# Editing a minibinder against the putative isomerase YddE

The target is the bacterial putative isomerase YddE.

Target sequence: MNVQHIAAFSDGLKGGNPAGVVICDQMPSTAEMQAVAAKVGYSETVFAEPVKAGWRVRYFSPTTEVDFCGHATIALGAALARYKGEGTFALQLNNAQITVDGYMNGLVAGAAFQSPSTRSRSAPAAMIDEALDLFGLCPADLDPRIPPAVAHGGGDHLVLTLNDRKMLQQLQYDFSRGQALAAREGFVTFNLVYAETAQLFHVRNPFPLGGVYEDPATGAAAAALAGYLRDLDWPHQGEIFIHQGDDMGIPSRLRAEITYDPGASIRVSGTARLI

Starting minibinder: MDDDLDNLSDAELRYAIWNLYFQLKSLGEDDPDRPIILATMRRYLKVADRKGISEERIREAYLEIKARARR

The two are predicted to dock like this:
Amino acid sequence: MNVQHIAAFSDGLKGGNPAGVVICDQMPSTAEMQAVAAKVGYSETVFAEPVKAGWRVRYFSPTTEVDFCGHATIALGAALARYKGEGTFALQLNNAQITVDGYMNGLVAGAAFQSPSTRSRSAPAAMIDEALDLFGLCPADLDPRIPPAVAHGGGDHLVLTLNDRKMLQQLQYDFSRGQALAAREGFVTFNLVYAETAQLFHVRNPFPLGGVYEDPATGAAAAALAGYLRDLDWPHQGEIFIHQGDDMGIPSRLRAEITYDPGASIRVSGTARLI
Amino acid sequence: MDDDLDNLSDAELRYAIWNLYFQLKSLGEDDPDRPIILATMRRYLKVADRKGISEERIREAYLEIKARARR
Repeated sequence: MNVQHIAAFSDGLKGGNPAGVVICDQMPSTAEMQAVAAKVGYSETVFAEPVKAGWRVRYFSPTTEVDFCGHATIALGAALARYKGEGTFALQLNNAQITVDGYMNGLVAGAAFQSPSTRSRSAPAAMIDEALDLFGLCPADLDPRIPPAVAHGGGDHLVLTLNDRKMLQQLQYDFSRGQALAAREGFVTFNLVYAETAQLFHVRNPFPLGGVYEDPATGAAAAALAGYLRDLDWPHQGEIFIHQGDDMGIPSRLRAEITYDPGASIRVSGTARLI
Repeated sequence: MDDDLDNLSDAELRYAIWNLYFQLKSLGEDDPDRPIILATMRRYLKVADRKGISEERIREAYLEIKARARR
């Protein structure tokens, strides 16, 4: 069984969020796939088998099967583009059907997927206060143009936008406190944001709920942020570019294409590199 | 198979070990997932050692592996 090692949402030939990718003629047993994912050790390994109307797809962490993983889907879409040529690939997941677009720009492969419907709501004052305390922040540190919010793009993310890039770079947090807050309030990641321009954002995504101190590239949070910016009537002009992972030494690059329709899904894309 | 992890950058490898450490810290002492996370972390630490990578960011993960190996 040949495992490709692909970093999704790369910055050209560096960075990105690693995934294992297995394109197989026939899906191995569940036990075999789980063993491969455990041995690979990335947060997710994705397995794809051709079927009549697309691809049967399953995702595994080192310890369990999961329903969906955004960065592994980007990695798969790029791998399929390299294997089958550019196109839209229908993916049959355990509990859903989705598509991924795979494309080539010379030797650089990339992919795009559509998020679920997006929505946003104001964050409760108590949640904001606790999150600010967690990160050692004051209300004056926040960018008033993008107020704190719980943004949904398949899961909920707490958006906190800072008015200083160096402050974003310097943030640290107590893992156990972050995990407890996220679990109690039911959001997936903290989406810590700095808006450099109307279309260029720098983010960090603590993910203590998932046992991850900080994720280097978070497609679901990018979709949630983009949907929130649409709800704010932000001057995004149809797209934003998100720089993530730079402060970790794992530069990652995400593009979100935004329509003006309330509730619309977000197209999230990026390049992927062979590791 | 082990050679595939050699292609990770120093930052990527240290970060992966760091996240495995936090995954381990989030598990209860008798959680059936602990042996799996420890085995994966041990594999990554071997790669880090082969590459001569600094232990400052990964010291706690390394000590946890040594403690479990003694059992």

Every structure and outcome here is a computer prediction of the interface, not a laboratory measurement.

## Trial 1: L8Y

For L8Y, the predicted result is a large loss in binding relative to the running best, here the starting design. Leu8, in the binder's opening loop, rests against the target's Tyr42 and Ile275. With tyrosine there, no reliable bound arrangement emerges, perhaps because the ring needs more room than this spot offers.

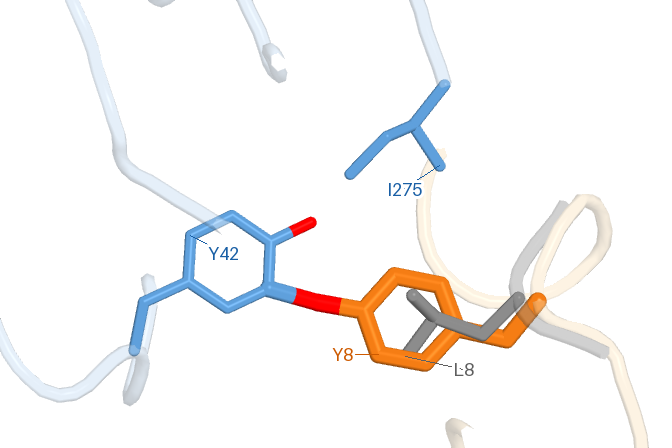
L8Y beside the target's Tyr42 and Ile275, with the old side chain gray, the new one orange and target residues blue. Each close-up shows one of several predicted models, with close polar atoms joined by dashes; the text goes by what most predictions agree on, which may be fewer bonds.

## Trial 2: E12R

With the running best as the baseline, E12R sharply lowers predicted affinity. Glu12, on the binder's first helix, leans on the target's Ile250 and forms a salt bridge with its Arg273. The arginine variant cannot be placed with confidence. Reversing the charge probably turns an attraction into a repulsion.

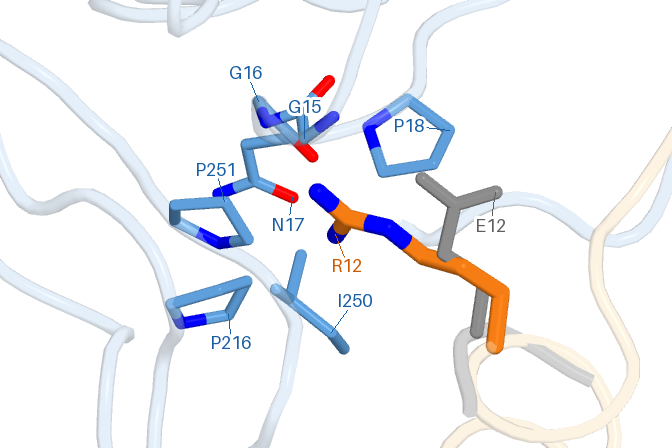
E12R, overlaid on the earlier pose, near the target's Asn17, Pro216 and Ile250.

## Trial 3: L5I

Relative to the running best, L5I makes the modelled interaction stronger, and it is carried forward. Leu5, in the binder's opening loop, sits against the target's Tyr42, whereas isoleucine only grazes Tyr42 and His5. The contacts don't explain the gain.

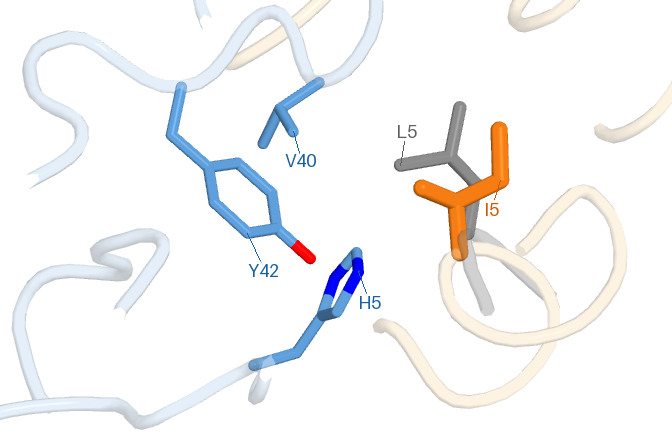
L5I with the target's His5, Val40 and Tyr42.

## Trial 4: Y44L

Y44L seems to diminish predicted affinity. Tyr44, on the binder's second helix, hydrogen-bonds to the backbone of the target's Val40. Leucine has no polar group in its side chain to do that job, and it makes no lasting contact with the target.

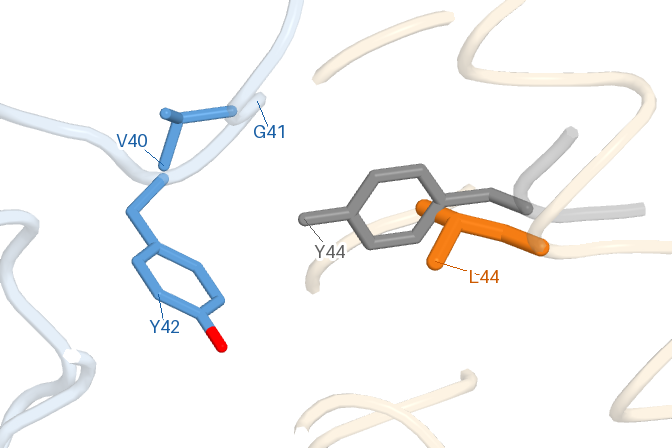
Y44L with the target's Val40, Gly41 and Tyr42.

## Trial 5: T40S/Y44W

The T40S/Y44W form is predicted to perform worse than the running best. Both new second-helix residues keep their hydrogen bonds to the target's backbone, Ser40 with Ala38 and Trp44 with Val40. Serine, lacking threonine's methyl group, gives up contact with the target's Lys39, while tryptophan adds contact with its Tyr42.

Elsewhere, the binder's Ser26 gains a hydrogen bond to the target's Gln179, but its Leu8 and Ile36 come away from the target's Tyr42 and Ala38. Lost packing may matter, though neither edit can be singled out.

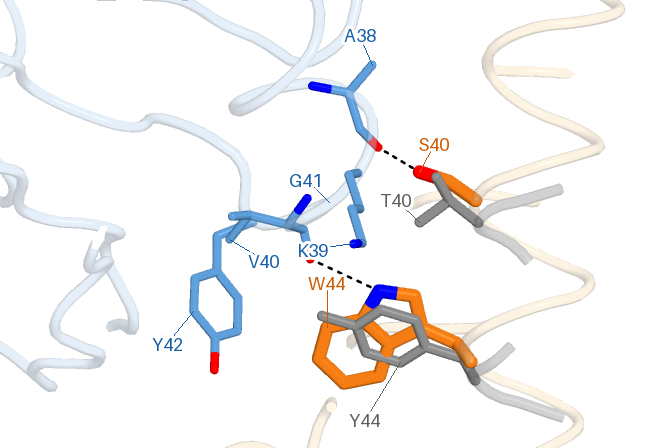
T40S/Y44W with the target's stretch from Ala38 to Tyr42.

## Trial 6: L27G/R71N

L27G/R71N gives a loss in predicted binding relative to the running best. Leu27, in the loop after the binder's first helix, touches the target's Thr63, and glycine leaves that contact empty. Position 71, at the binder's tail, has no stable contact before or after. The missing leucine is the likelier cause, but the edits are not tested apart.

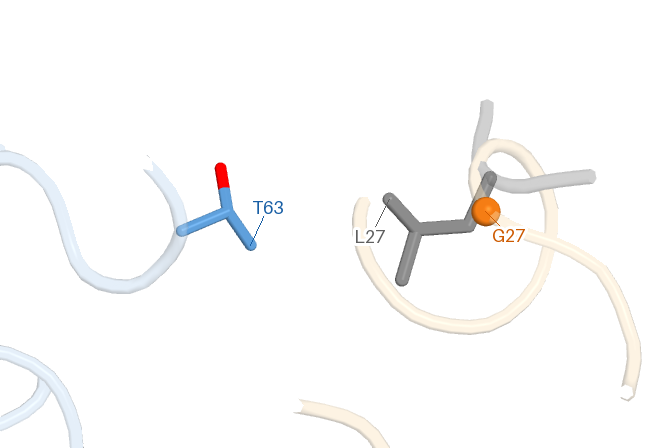
L27G beside the target's Thr63.

## Trial 7: L27W

Measured against the running best, L27W greatly lowers computed affinity. Tryptophan keeps the leucine's contact with the target's Thr63 and adds a hydrogen bond to it, while the binder's Ile36 reaches the target's Ala35. These contacts don't account for the drop, a reminder that an extra hydrogen bond guarantees nothing.

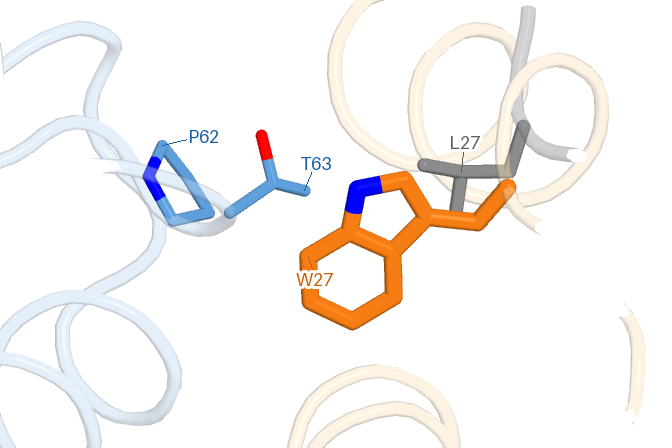
L27W with the target's Pro62 and Thr63.

## Trial 8: L8E

L8E makes the modelled interaction much weaker than that of the running best. It puts a charge where the binder's leucine meets the target's Tyr42 and Ile275, and no dependable pose results. Together with L8Y, this suggests a spot that prefers a nonpolar side chain of modest size.

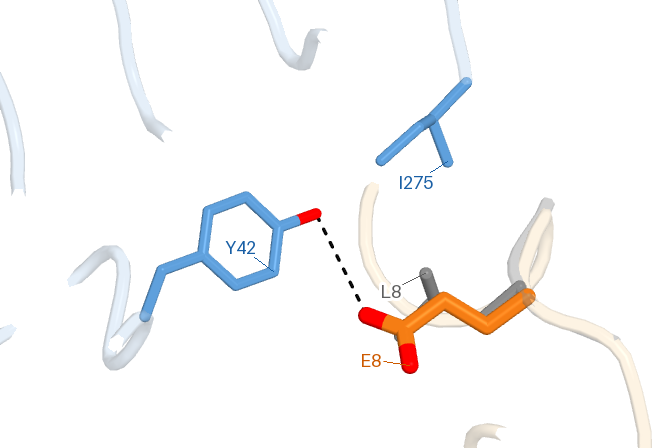
L8E with the target's Tyr42 and Ile275.

## Trial 9: D4P/A69G

D4P/A69G seems to enhance predicted affinity, and both edits join L5I in the running best. In the binder's opening loop, Pro4 lies against the target's His5, as aspartate did. On the third helix, Ala69 only brushes the target's Asp174, whereas Gly69 hydrogen-bonds through its backbone to the target's Ser176.

The binder's Leu20 and Ile65 also pick up the target's Gly41 and Phe175, respectively, while its Leu8 loses the target's Tyr42. Proline may steady the loop and glycine may allow a closer approach, but the credit cannot be divided.

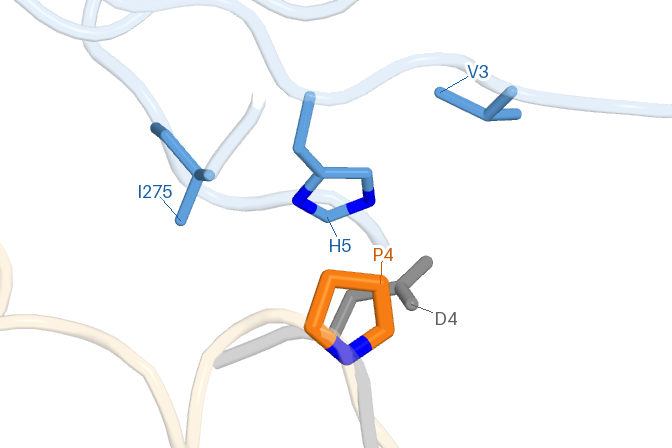
D4P with the target's Val3, His5 and Ile275.

## Trial 10: R43Q

The R43Q form is expected to bind on a par with the running best, and it is not adopted. Arg43, on the binder's second helix, hydrogen-bonds to the backbone of the target's Lys39. The shorter glutamine makes no persistent contact, so that bond appears dispensable.

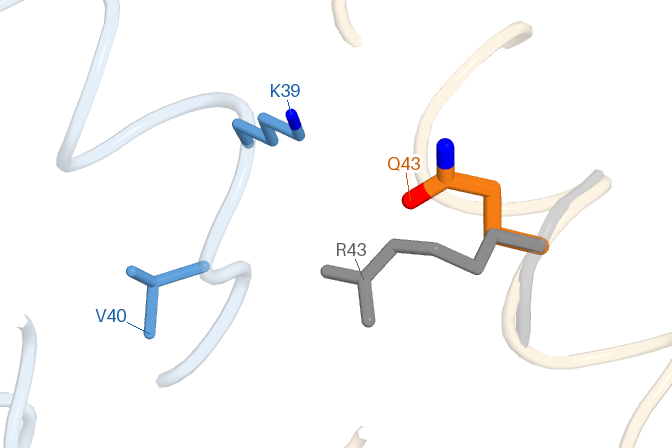
R43Q with the target's Lys39 and Val40.

## Trial 11: Y44A

For Y44A, the prediction is a large loss in binding relative to the running best. Alanine drops the hydrogen bond to the target's Val40 and holds no contact of its own, although the binder's Ile36 gains the target's Ala35. Leucine's smaller setback, on an earlier design, hints that bulk helps here as well as hydrogen bonding.

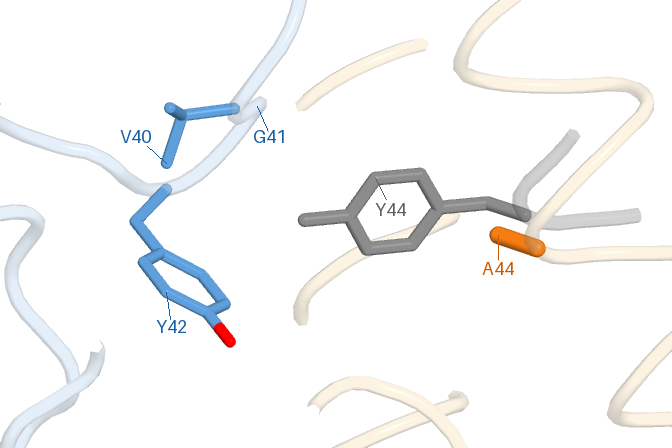
Y44A with the target's Val40, Gly41 and Tyr42.

## Trial 12: E12F/Y15W

With the running best as the baseline, E12F/Y15W steeply lowers predicted affinity. On the binder's first helix, Phe12 touches the target's Pro18 and Ile250 but cannot form the salt bridge with Arg273. Trp15 keeps the tyrosine's packing on the target's Pro216 and Ile250, adds Met248, and trades a hydrogen bond with Asp215 for one with the backbone of Glu214.

The binder shifts, gaining contacts along the target's Gly211 to Tyr213 while losing its Leu20 contact with the target's Gly41 and its Gln23 contacts with the target's Pro62 and Thr63. Either larger ring, or the missing charge, could be responsible.

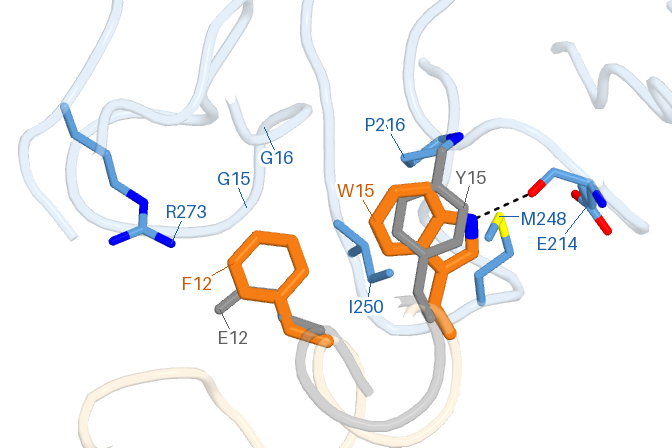
E12F/Y15W with the target's Glu214, Pro216, Met248, Ile250 and Arg273.

## Trial 13: L8I/Y15K

Relative to the running best, L8I/Y15K makes the computed interaction far weaker. The binder's Leu8 had rested on the target's Ile275, and its Tyr15 had bonded to the target's Asp215 while lying against Pro216 and Ile250. The variant finds no trustworthy pose. Lysine may be a poor substitute for a ring among nonpolar neighbors, though isoleucine's different branching could also contribute.

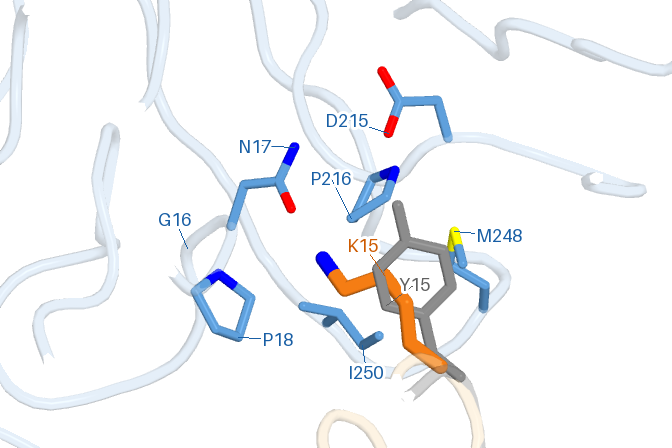
Y15K, overlaid on the earlier pose, near the target's Asp215, Pro216, Met248 and Ile250.

## Trial 14: Q23K

Q23K seems to leave predicted affinity intact, and the running best stays as it is. Gln23, on the binder's first helix, lies against the target's Pro62 and Thr63 and hydrogen-bonds to the latter. Lysine keeps the packing without the bond, and the binder's Ile65 slips off the target's Phe175. A long side chain may matter more here than its polar tip.

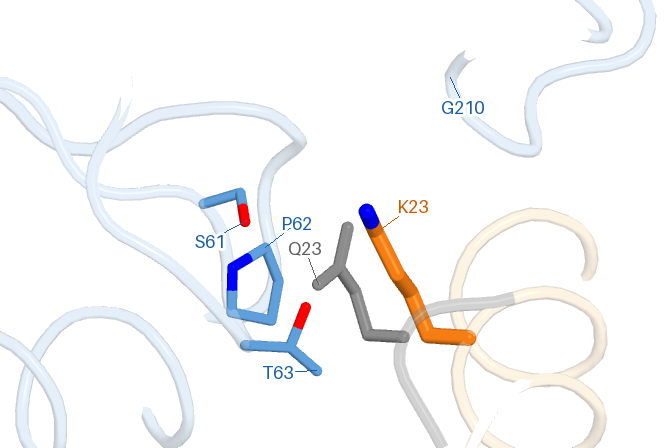
Q23K with the target's Ser61, Pro62, Thr63 and Gly210.

## Trial 15: I5M/A11V

The I5M/A11V form is predicted to bind less well than the running best. The binder's Met5 settles on the target's His5, which isoleucine only skimmed, and its first-helix Val11 meets the target's Gly249, as alanine did.

The pose moves, bringing new contacts with the target's Tyr213, Thr63 and Gln172. In exchange, the binder's Tyr15, Leu20 and Phe22 lose their respective links to the target's Asp215, Gly41 and Gly211. Valine's extra bulk may push the helix aside, but methionine's part is unresolved.

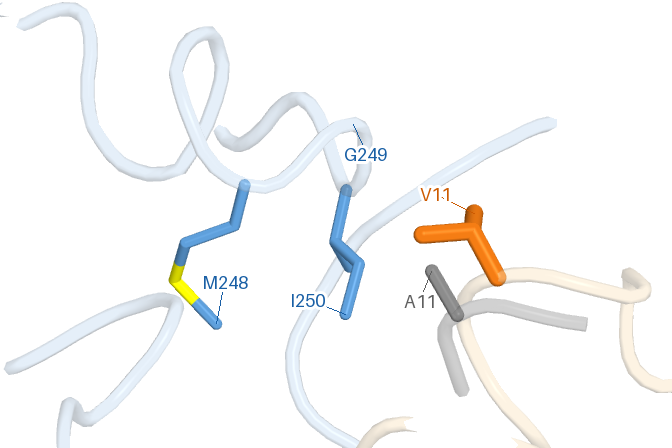
A11V with the target's Met248, Gly249 and Ile250.

## Trial 16: F22M

F22M brings a gain in predicted binding over the running best and is kept. Phe22, on the binder's first helix, touches the target's Gly211. Methionine holds that contact and also reaches the target's Phe175, while the binder's Leu8 regains the target's Tyr42. A flexible nonpolar chain probably follows this surface better than a rigid ring.

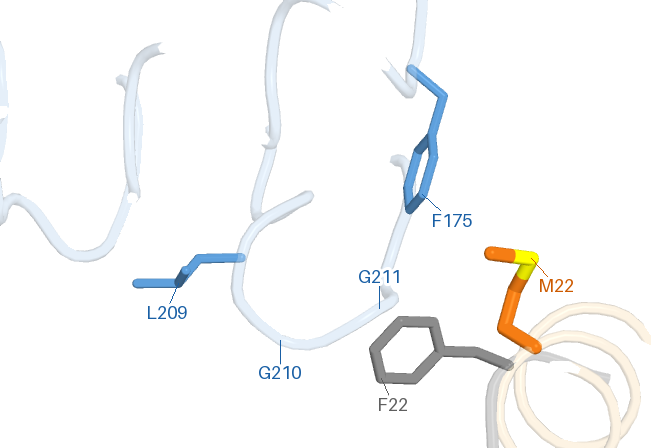
F22M with the target's Phe175, Leu209, Gly210 and Gly211.

## Trial 17: Q23G/T40I

Compared with the running best, Q23G/T40I lowers expected affinity by a wide margin. The binder's Gly23 abandons the target's Pro62 and Thr63 and forms a backbone-to-backbone hydrogen bond with Gly211. Its Ile40, lacking threonine's hydroxyl, loses the bond to the target's Ala38 and moves from Lys39 to Gly41 and Pro62.

In the shifted pose, the binder's Asn19 gains the target's Val212, but its Leu8, Met22 and Ile36 lose the target's Tyr42, Gly211 and Ala38. Either edit could be behind the disruption.

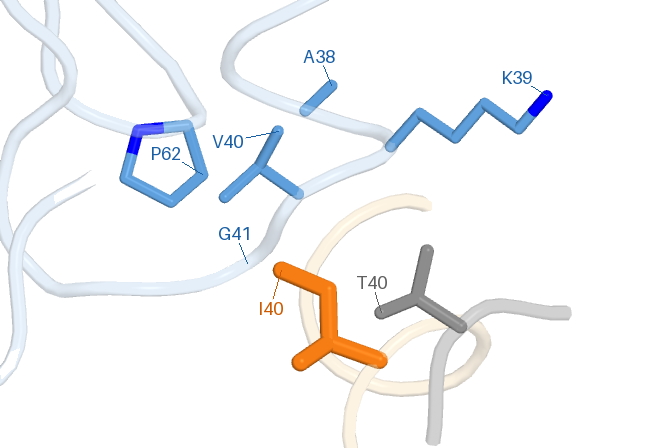
T40I with the target's Ala38, Lys39, Val40, Gly41 and Pro62.

## The resulting design

The best design overall carries D4P/L5I/F22M/A69G. It is predicted to bind far better than the start, with a confidently modelled interface.

Final sequence: MDDPIDNLSDAELRYAIWNLYMQLKSLGEDDPDRPIILATMRRYLKVADRKGISEERIREAYLEIKARGRR

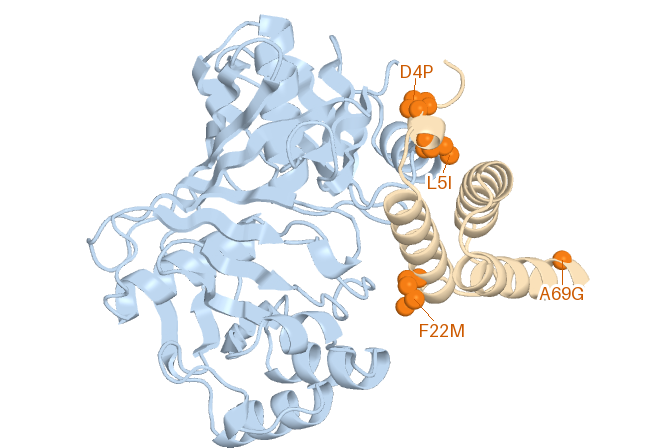
The whole final complex, with the target pale blue, the binder pale orange and side chains that differ from the start as orange spheres.

## What YddE wants from a binder

The predictions favor leucine at binder position 8, against the target's Tyr42 and Ile275, and an acidic residue at 12, paired with its Arg273. At binder position 44 they favor tyrosine, a large side chain that can hydrogen-bond to the backbone of the target's Val40. Flexible, nonpolar methionine suits binder position 22, beside the target's Phe175 and Gly211, and leucine suits 27, beside its Thr63. Isoleucine is preferred at binder position 5, and Pro4 with Gly69 helps as a pair.

Evidence from paired edits, which is less certain, supports keeping the binder's small Ala11, its aromatic Tyr15 against the target's Pro216 and Ile250, and its Thr40 bonded to the target's Ala38. There is more freedom at binder positions 23 and 43, which tolerate lysine and glutamine, respectively.

The predictions argue against tyrosine or glutamate at binder position 8, a positive charge at 12, tryptophan at 27 and an aliphatic replacement at 44. They also discourage changes that displace the binder, since every variant with a shifted pose fares worse despite its new contacts.